Scientist: The target is chorismate mutase from the Terrabacteria group: MKVLAVRGATTVNQNSIEEILNETKVLIENIIKENDILEADIISMVFTMTSDLDAVYPSVAVRDLLNICDTPLLNFEEKYIQGSLRKCIRVMVNINSEKSKSEIKHIYLNNAKSLRPDIVE

The starting nanobody is: EVQLVESGGGLVQPGRSLTLSCAASGFTLDIIYMGWYRQAPGKQRELVAAIEDDGIMYADSVKGRFTISRDNAKNSIYLQMNSLRPEDTALYYCAALEGGPTASLYWGQGTQVTVSS

The two are predicted to dock like this:
Amino acid sequence: MKVLAVRGATTVNQNSIEEILNETKVLIENIIKENDILEADIISMVFTMTSDLDAVYPSVAVRDLLNICDTPLLNFEEKYIQGSLRKCIRVMVNINSEKSKSEIKHIYLNNAKSLRPDIVE
Amino acid sequence: EVQLVESGGGLVQPGRSLTLSCAASGFTLDIIYMGWYRQAPGKQRELVAAIEDDGIMYADSVKGRFTISRDNAKNSIYLQMNSLRPEDTALYYCAALEGGPTASLYWGQGTQVTVSS
Repeated sequence: MKVLAVRGATTVNQNSIEEILNETKVLIENIIKENDILEADIISMVFTMTSDLDAVYPSVAVRDLLNICDTPLLNFEEKYIQGSLRKCIRVMVNINSEKSKSEIKHIYLNNAKSLRPDIVE
Repeated sequence: EVQLVESGGGLVQPGRSLTLSCAASGFTLDIIYMGWYRQAPGKQRELVAAIEDDGIMYADSVKGRFTISRDNAKNSIYLQMNSLRPEDTALYYCAALEGGPTASLYWGQGTQVTVSS
């Protein structure tokens, strides 16, 4: 077992509670599925939101829609940089894993696919 | 203590209608989001409809058939379900999000809707 990190990002169309919860849920489900992650192996999750999103914390979706209740979660505001992607939710998921670093699949959804066109399938 | 109490479920024939209701109590801060979710056996819980200040959202599978409404004075929401189909059979849960620094979704106990000939 070693510590690895999985990155992900997605976007919403509106600063709404439902969209933030749903798109966070979908993002985390994809990270878990594509990397074969067991809940017990999740160490922590750190979320960022761009400043145009303030309706709800993404961590609410993790705890209350996905029922992942034992994982430490933090939510941060992403510093705005001119020209950066808006309405964006990002995550870093730290895991215990037997995989190599090169086997980890980072997940980019919706308009966040533009951030890493080299790894989006 | 926070409570969500659903009612209105039952057994109905395809093509018929039901109205679900959910009354919220025990919240000390504003309720900023309410919605209906459903869970069929062997499936994940899914959104049906939600209300927040910025509007109403429906799952694609229920658009045009279901209507969500809210009575803010009573902290209650309703789901009018028309043209019910067997695939609408599920346990229907009310959910609410209380505003404030420790936001959490609260869930009701669920009310069963069964659509069967």

Colleague: All structures and binding effects here are computed predictions, with no measurement behind them.

Scientist: Numbering sequentially along each chain, what does Ala103→Tyr/Ser104→Tyr do in the binder's CDR3?

Colleague: Ala103's backbone hydrogen-bonds to target Arg63, while Ser104 grazes target Arg63 and Asp64. Predicted binding is about unchanged, so the start remains the parent sequence. Tyr103 keeps the bond and meets target Tyr57, and Tyr104 rests against Arg63. Losses elsewhere, including binder Tyr33's hydrogen bond to target Glu18, may cancel these gains.

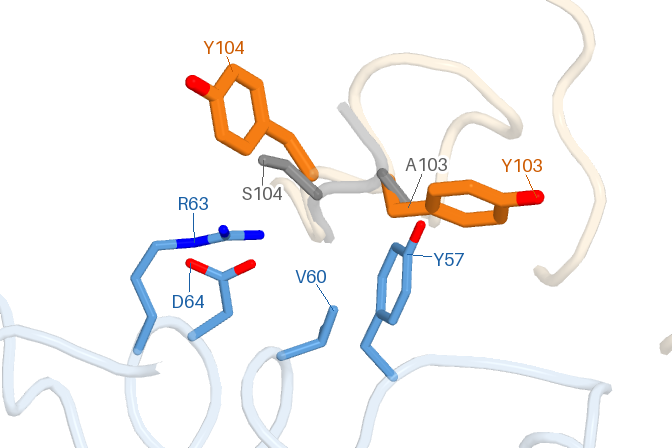
Ala103→Tyr/Ser104→Tyr near target Tyr57, Arg63 and Asp64, with old side chains gray, new ones orange and target residues blue. Here and below, any dashes link polar atoms that lie close in one sampled model; the description keeps to bonds found in a majority of the models.

Scientist: What about Ile32→Trp/Glu52→Leu?

Colleague: Ile32 in CDR1 lies against target Ile17. Glu52 in CDR2 touches target Ser16 and Ile17 and hydrogen-bonds to the backbone of Ile17 and Glu18. The pair is predicted to impair binding severely. No reliable pose emerges, but leucine cannot make those bonds, and tryptophan may be too bulky.

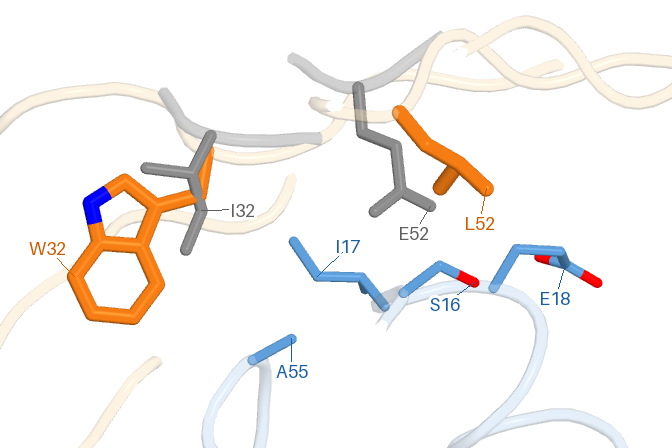
Ile32→Trp/Glu52→Leu overlaid on the parent's pose, near target Ser16, Ile17 and Glu18.

Scientist: And Ile32→Met/Leu105→Thr?

Colleague: Ile32 touches target Ile17, while Leu105 in CDR3 sits against target Asp64 and Leu65, its backbone bonding to Asp64. This variant is far inferior by the score. Its placement is uncertain, though small, polar threonine may cover Leu65 poorly.

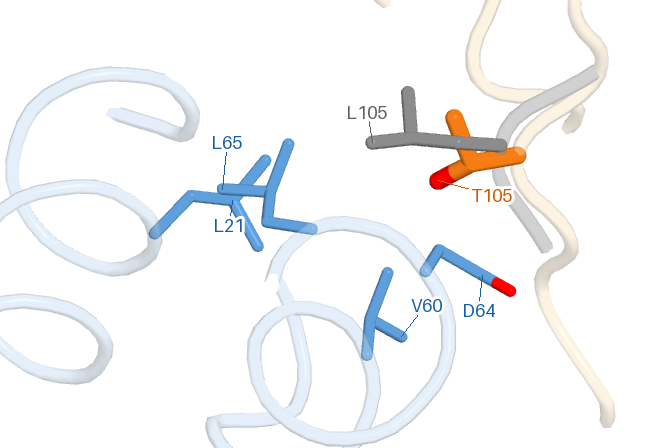
Leu105→Thr overlaid on the parent's pose, near target Asp64 and Leu65.

Scientist: How does Ile32→Pro/Ser104→Arg fare?

Colleague: Ile32 contacts target Ile17, and Ser104 only brushes target Arg63 and Asp64. These swaps are predicted to improve binding, and the variant becomes the parent sequence. Pro32 keeps the Ile17 contact, while Arg104 lies along Arg63 and forms a salt bridge with Asp64. That bridge plausibly outweighs repulsion between the arginines, although proline may contribute too.

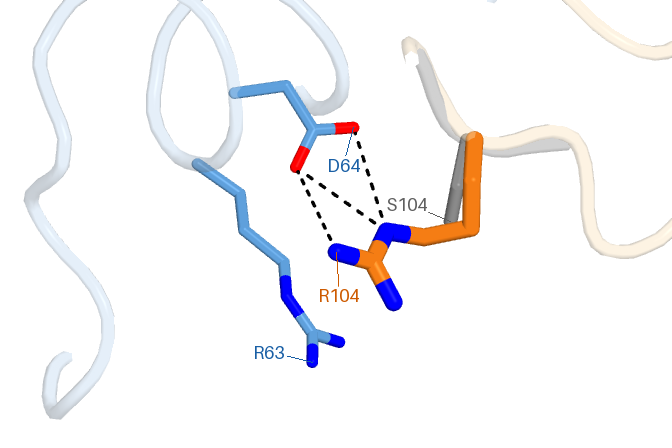
Ser104→Arg beside target Arg63 and Asp64.

Scientist: What happens with Asp54→Ala/Thr102→Asn?

Colleague: Asp54 in CDR2 skims target Asn15, and Thr102 in CDR3 has no lasting contact. The result is superior by the score, so both swaps join the parent sequence. Ala54 settles against target Ser16, while Asn102 still has no steady partner. Removing a negative charge near the target's acidic Glu18 region might help, but neither swap is tested alone.

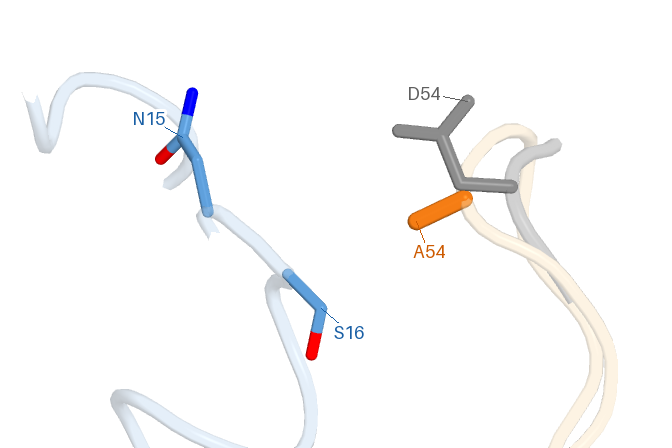
Asp54→Ala beside target Asn15 and Ser16.

Scientist: What does Tyr33→Trp/Glu52→Tyr do?

Colleague: Tyr33 in CDR1 covers target Ile17 and Glu18 and hydrogen-bonds to the latter, while Glu52 bonds to their backbone. The trial is predicted to impair binding greatly. There is no trustworthy pose, but the bulkier side chains could disrupt both sets of bonds.

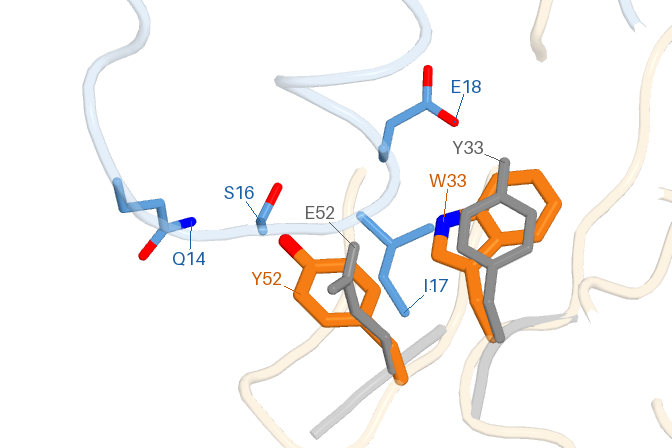
Tyr33→Trp/Glu52→Tyr overlaid on the parent's pose, near target Ser16, Ile17 and Glu18.

Scientist: And Pro101→Phe/Leu105→His, both in CDR3?

Colleague: Pro101 grazes target Tyr57, and Leu105 contacts target Asp64 and Leu65. By the score, this pair is far inferior. Phe101 gains nothing, and His105 adds a hydrogen bond to Asp64 but leaves Leu65. Binder Arg104 loses its salt bridge, and binder Tyr37 and Leu97 lose target Leu65 and Val56, respectively. The new bond probably cannot repay those losses.

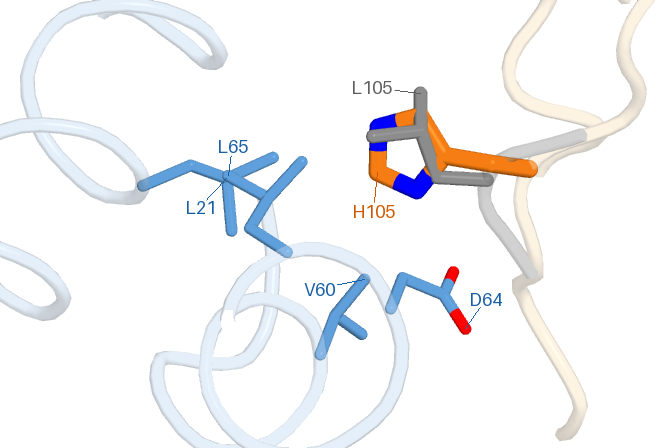
Leu105→His among target Leu21, Val60, Asp64 and Leu65.

Scientist: How about Pro32→Tyr/Arg104→Tyr?

Colleague: Pro32 rests on target Ile17, and Arg104 pairs with target Asp64. The change is predicted to impair binding sharply, and its pose is unresolved. Tyrosine at 104 is tolerated in the first trial, but here it replaces a salt-bridging residue, and Tyr32 may also crowd Ile17.

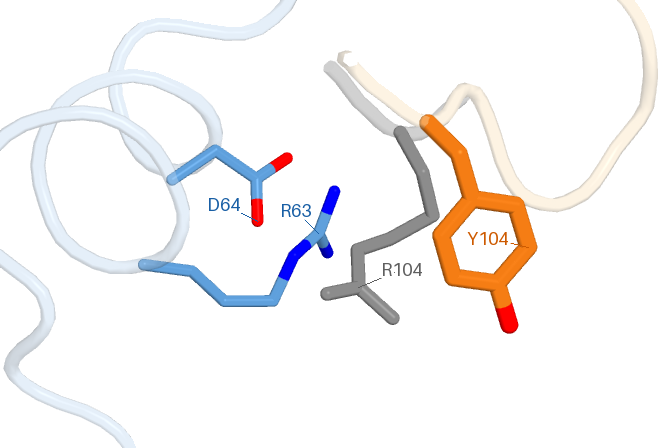
Arg104→Tyr beside target Arg63 and Asp64.

Scientist: What comes of Leu97→Ile/Arg104→Ala?

Colleague: Leu97 in CDR3 nestles against target Ile17 and Val56, while Arg104 engages target Arg63 and Asp64. The variant proves far inferior by the score. Ile97 only skims target Ile17 and Leu21, and Ala104 hardly reaches Arg63 or Asp64. Losing both hydrophobic packing and the salt bridge is the likely cause.

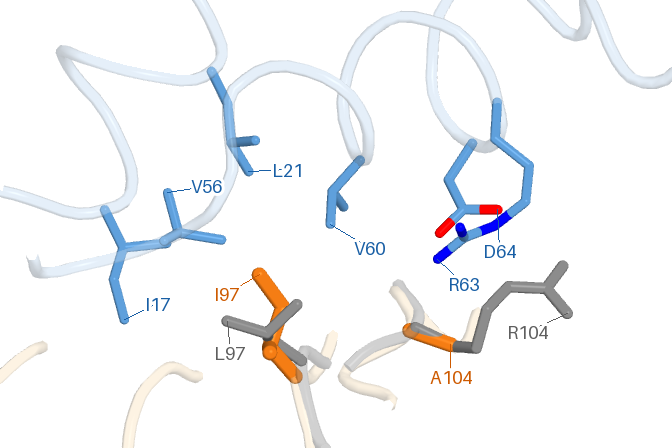
Leu97→Ile/Arg104→Ala with target Ile17, Leu21, Val56, Arg63 and Asp64.

Scientist: And Ala50→Arg/Leu105→Val?

Colleague: Ala50 in CDR2 lightly touches target Glu18, and Leu105 leans on target Asp64 and Leu65. Together the swaps are predicted to impair binding heavily. Without a dependable pose, I can only suggest that arginine lacks room or valine lacks reach.

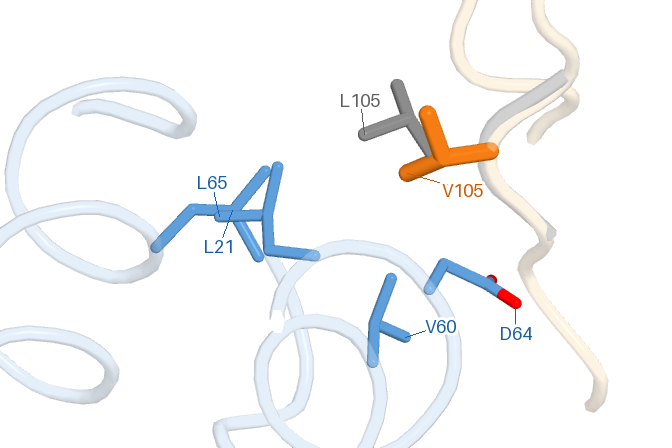
Leu105→Val overlaid on the parent's pose, near target Asp64 and Leu65.

Scientist: What about Ala103→Glu/Leu105→His?

Colleague: The old residues bond through their backbones to target Arg63 and Asp64, respectively, and Leu105 also touches target Leu65. This trial is far inferior by the score. The binder cannot be placed reliably, but histidine may again give up Leu65, and glutamate may be repelled by Asp64.

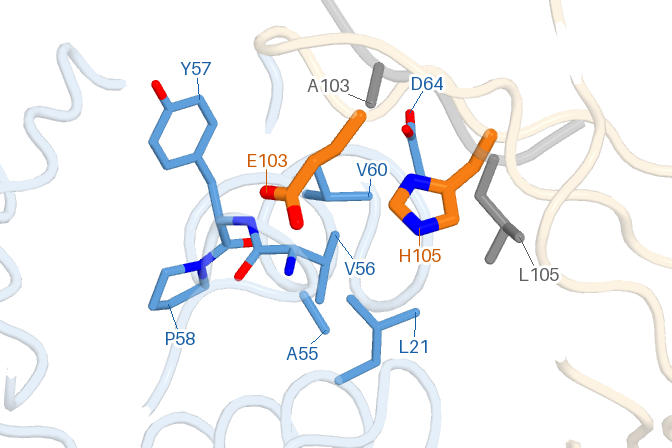
Ala103→Glu/Leu105→His overlaid on the parent's pose, near target Tyr57, Val60 and Asp64.

Scientist: How does Tyr33→His/Ala50→Asn compare?

Colleague: Tyr33 contacts target Ile17 and hydrogen-bonds to target Glu18, which Ala50 just brushes. The pair is predicted to impair binding greatly. His33 keeps the packing without the bond, Asn50 presses against Glu18, and binder Tyr37 loses target Leu65. Histidine is probably too short to stand in for the tyrosine hydroxyl.

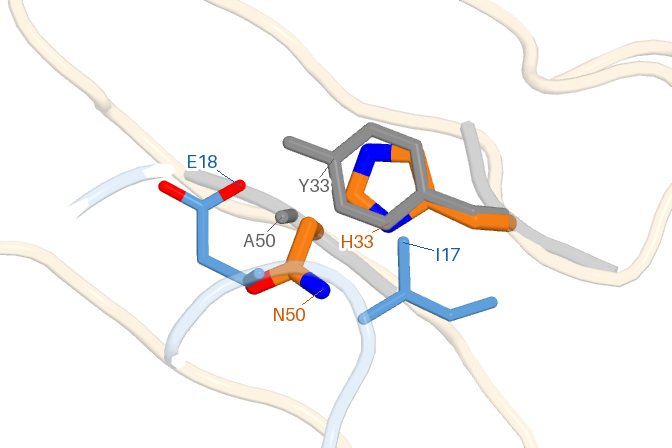
Tyr33→His/Ala50→Asn beside target Ile17 and Glu18.

Scientist: And Glu52→Gln/Leu97→Trp?

Colleague: Glu52 holds the backbone of target Ile17 and Glu18, and Leu97 meets target Ile17 and Val56. By the score, this variant is far inferior to the parent sequence. No convincing pose appears, though neutral glutamine may accept the backbone bonds more weakly, and tryptophan may overfill leucine's space.

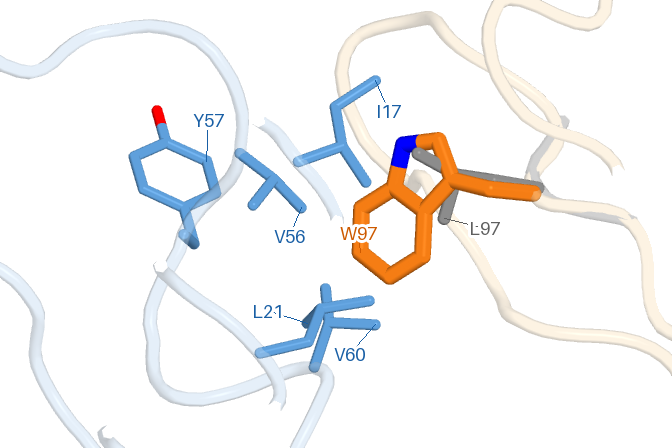
Leu97→Trp overlaid on the parent's pose, near target Ile17, Leu21 and Val56.

Scientist: What does Ala50→Asn/Leu105→Tyr do?

Colleague: Ala50 grazes target Glu18, while Leu105 covers target Asp64 and Leu65. These swaps are predicted to impair binding severely. Asn50 hydrogen-bonds to Glu18, and Tyr105 trades Leu65 for target Leu21. Binder Tyr33, Tyr37 and Leu97 all lose some packing, suggesting that the larger residues shift the interface.

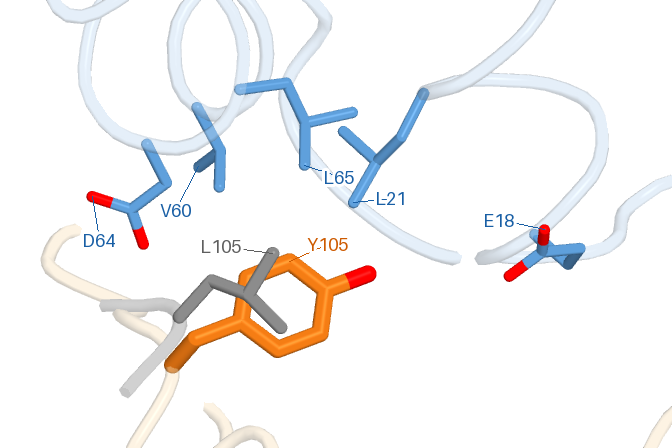
Leu105→Tyr among target Leu21, Val60, Asp64 and Leu65.

Scientist: How does Pro101→Gly/Arg104→Leu fare?

Colleague: Pro101 skims target Tyr57, while Arg104 lies along target Arg63 and pairs with target Asp64. The result is far inferior by the score. Gly101 still just brushes Tyr57, Leu104 scarcely meets Asp64, and binder Trp107 loses a hydrogen bond to Asp64's backbone. The missing salt bridge probably matters, and glycine may also loosen the loop.

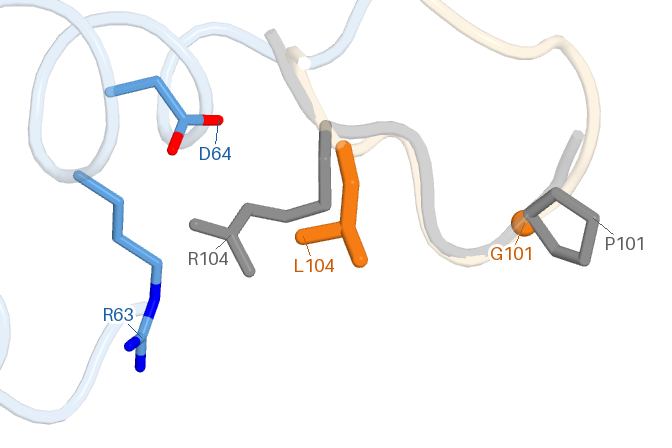
Pro101→Gly/Arg104→Leu with target Arg63 and Asp64.

Scientist: What about Ile56→Pro/Met57→Thr in CDR2?

Colleague: Ile56 has no steady contact, and Met57 lies against target Glu18 and Glu19. This variant is superior by the score and becomes the parent sequence. Pro56 gains no partner, Thr57 keeps only Glu18, and binder Ala54 loses target Ser16. The contacts do not explain the gain, though proline might steady the loop.

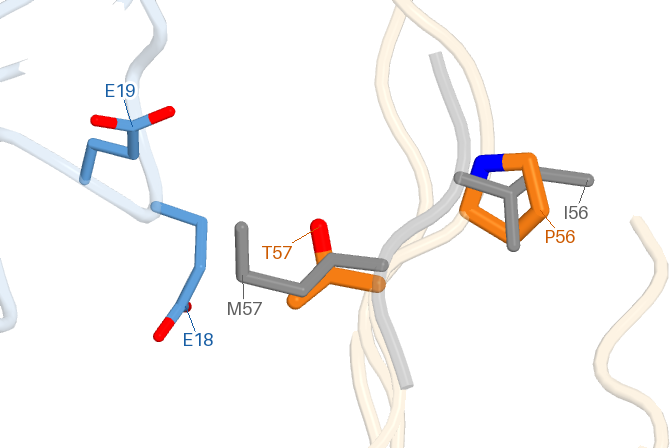
Ile56→Pro/Met57→Thr near target Glu18 and Glu19.

Scientist: And Pro101→Met/Leu105→Glu?

Colleague: Pro101 lightly touches target Tyr57, and Leu105 rests against target Asp64 and Leu65. The pair is predicted to impair binding sharply. The pose is uncertain, but glutamate would bring a like charge toward Asp64 and probably suits hydrophobic Leu65 poorly.

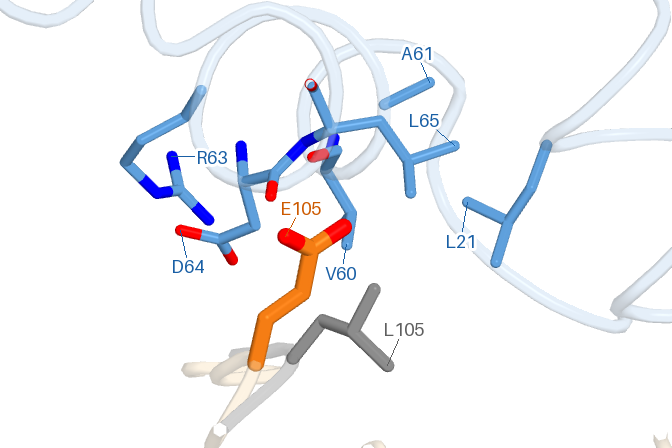
Leu105→Glu overlaid on the parent's pose, near target Val60, Asp64 and Leu65.

Scientist: Which design ranks highest overall?

Colleague: The one carrying Ile32→Pro/Asp54→Ala/Ile56→Pro/Met57→Thr/Thr102→Asn/Ser104→Arg. It is far superior to the start by the score, and its interface is predicted with confidence. Its sequence is: EVQLVESGGGLVQPGRSLTLSCAASGFTLDIPYMGWYRQAPGKQRELVAAIEDAGPTYADSVKGRFTISRDNAKNSIYLQMNSLRPEDTALYYCAALEGGPNARLYWGQGTQVTVSS

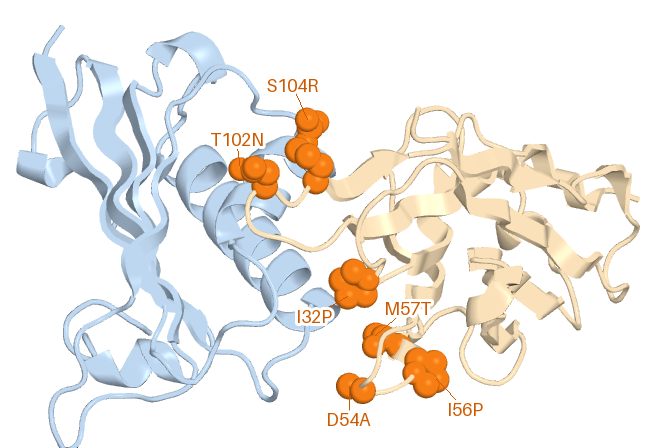
The whole final complex, with the target pale blue, the binder pale orange and side chains that differ from the start as orange spheres.

Scientist: What does this target want from a binder?

Colleague: The predictions favor holding two patches. Around target Ile17 and Glu18, they favor binder Glu52 to accept backbone hydrogen bonds, Tyr33 to supply a ring and a hydroxyl, and a compact nonpolar residue such as Pro32. Binder Leu47 and Thr57 also meet Glu18, while hydrophobic Leu97 spans target Ile17 and Val56.

Around target Arg63, Asp64 and Leu65, they favor a long, positive side chain at binder 104 to pair with Asp64, backbone bonds from 103 and 105, and leucine at 105 to cover Leu65 alongside the binder's framework Tyr37 and Trp107.

They disfavor aromatic residues at binder 32 and 52, larger side chains at 50, and every replacement tried for Tyr33, Glu52, Leu97, Arg104 or Leu105, even when a new hydrogen bond appears. Since all the swaps come in pairs, each position's share remains an inference.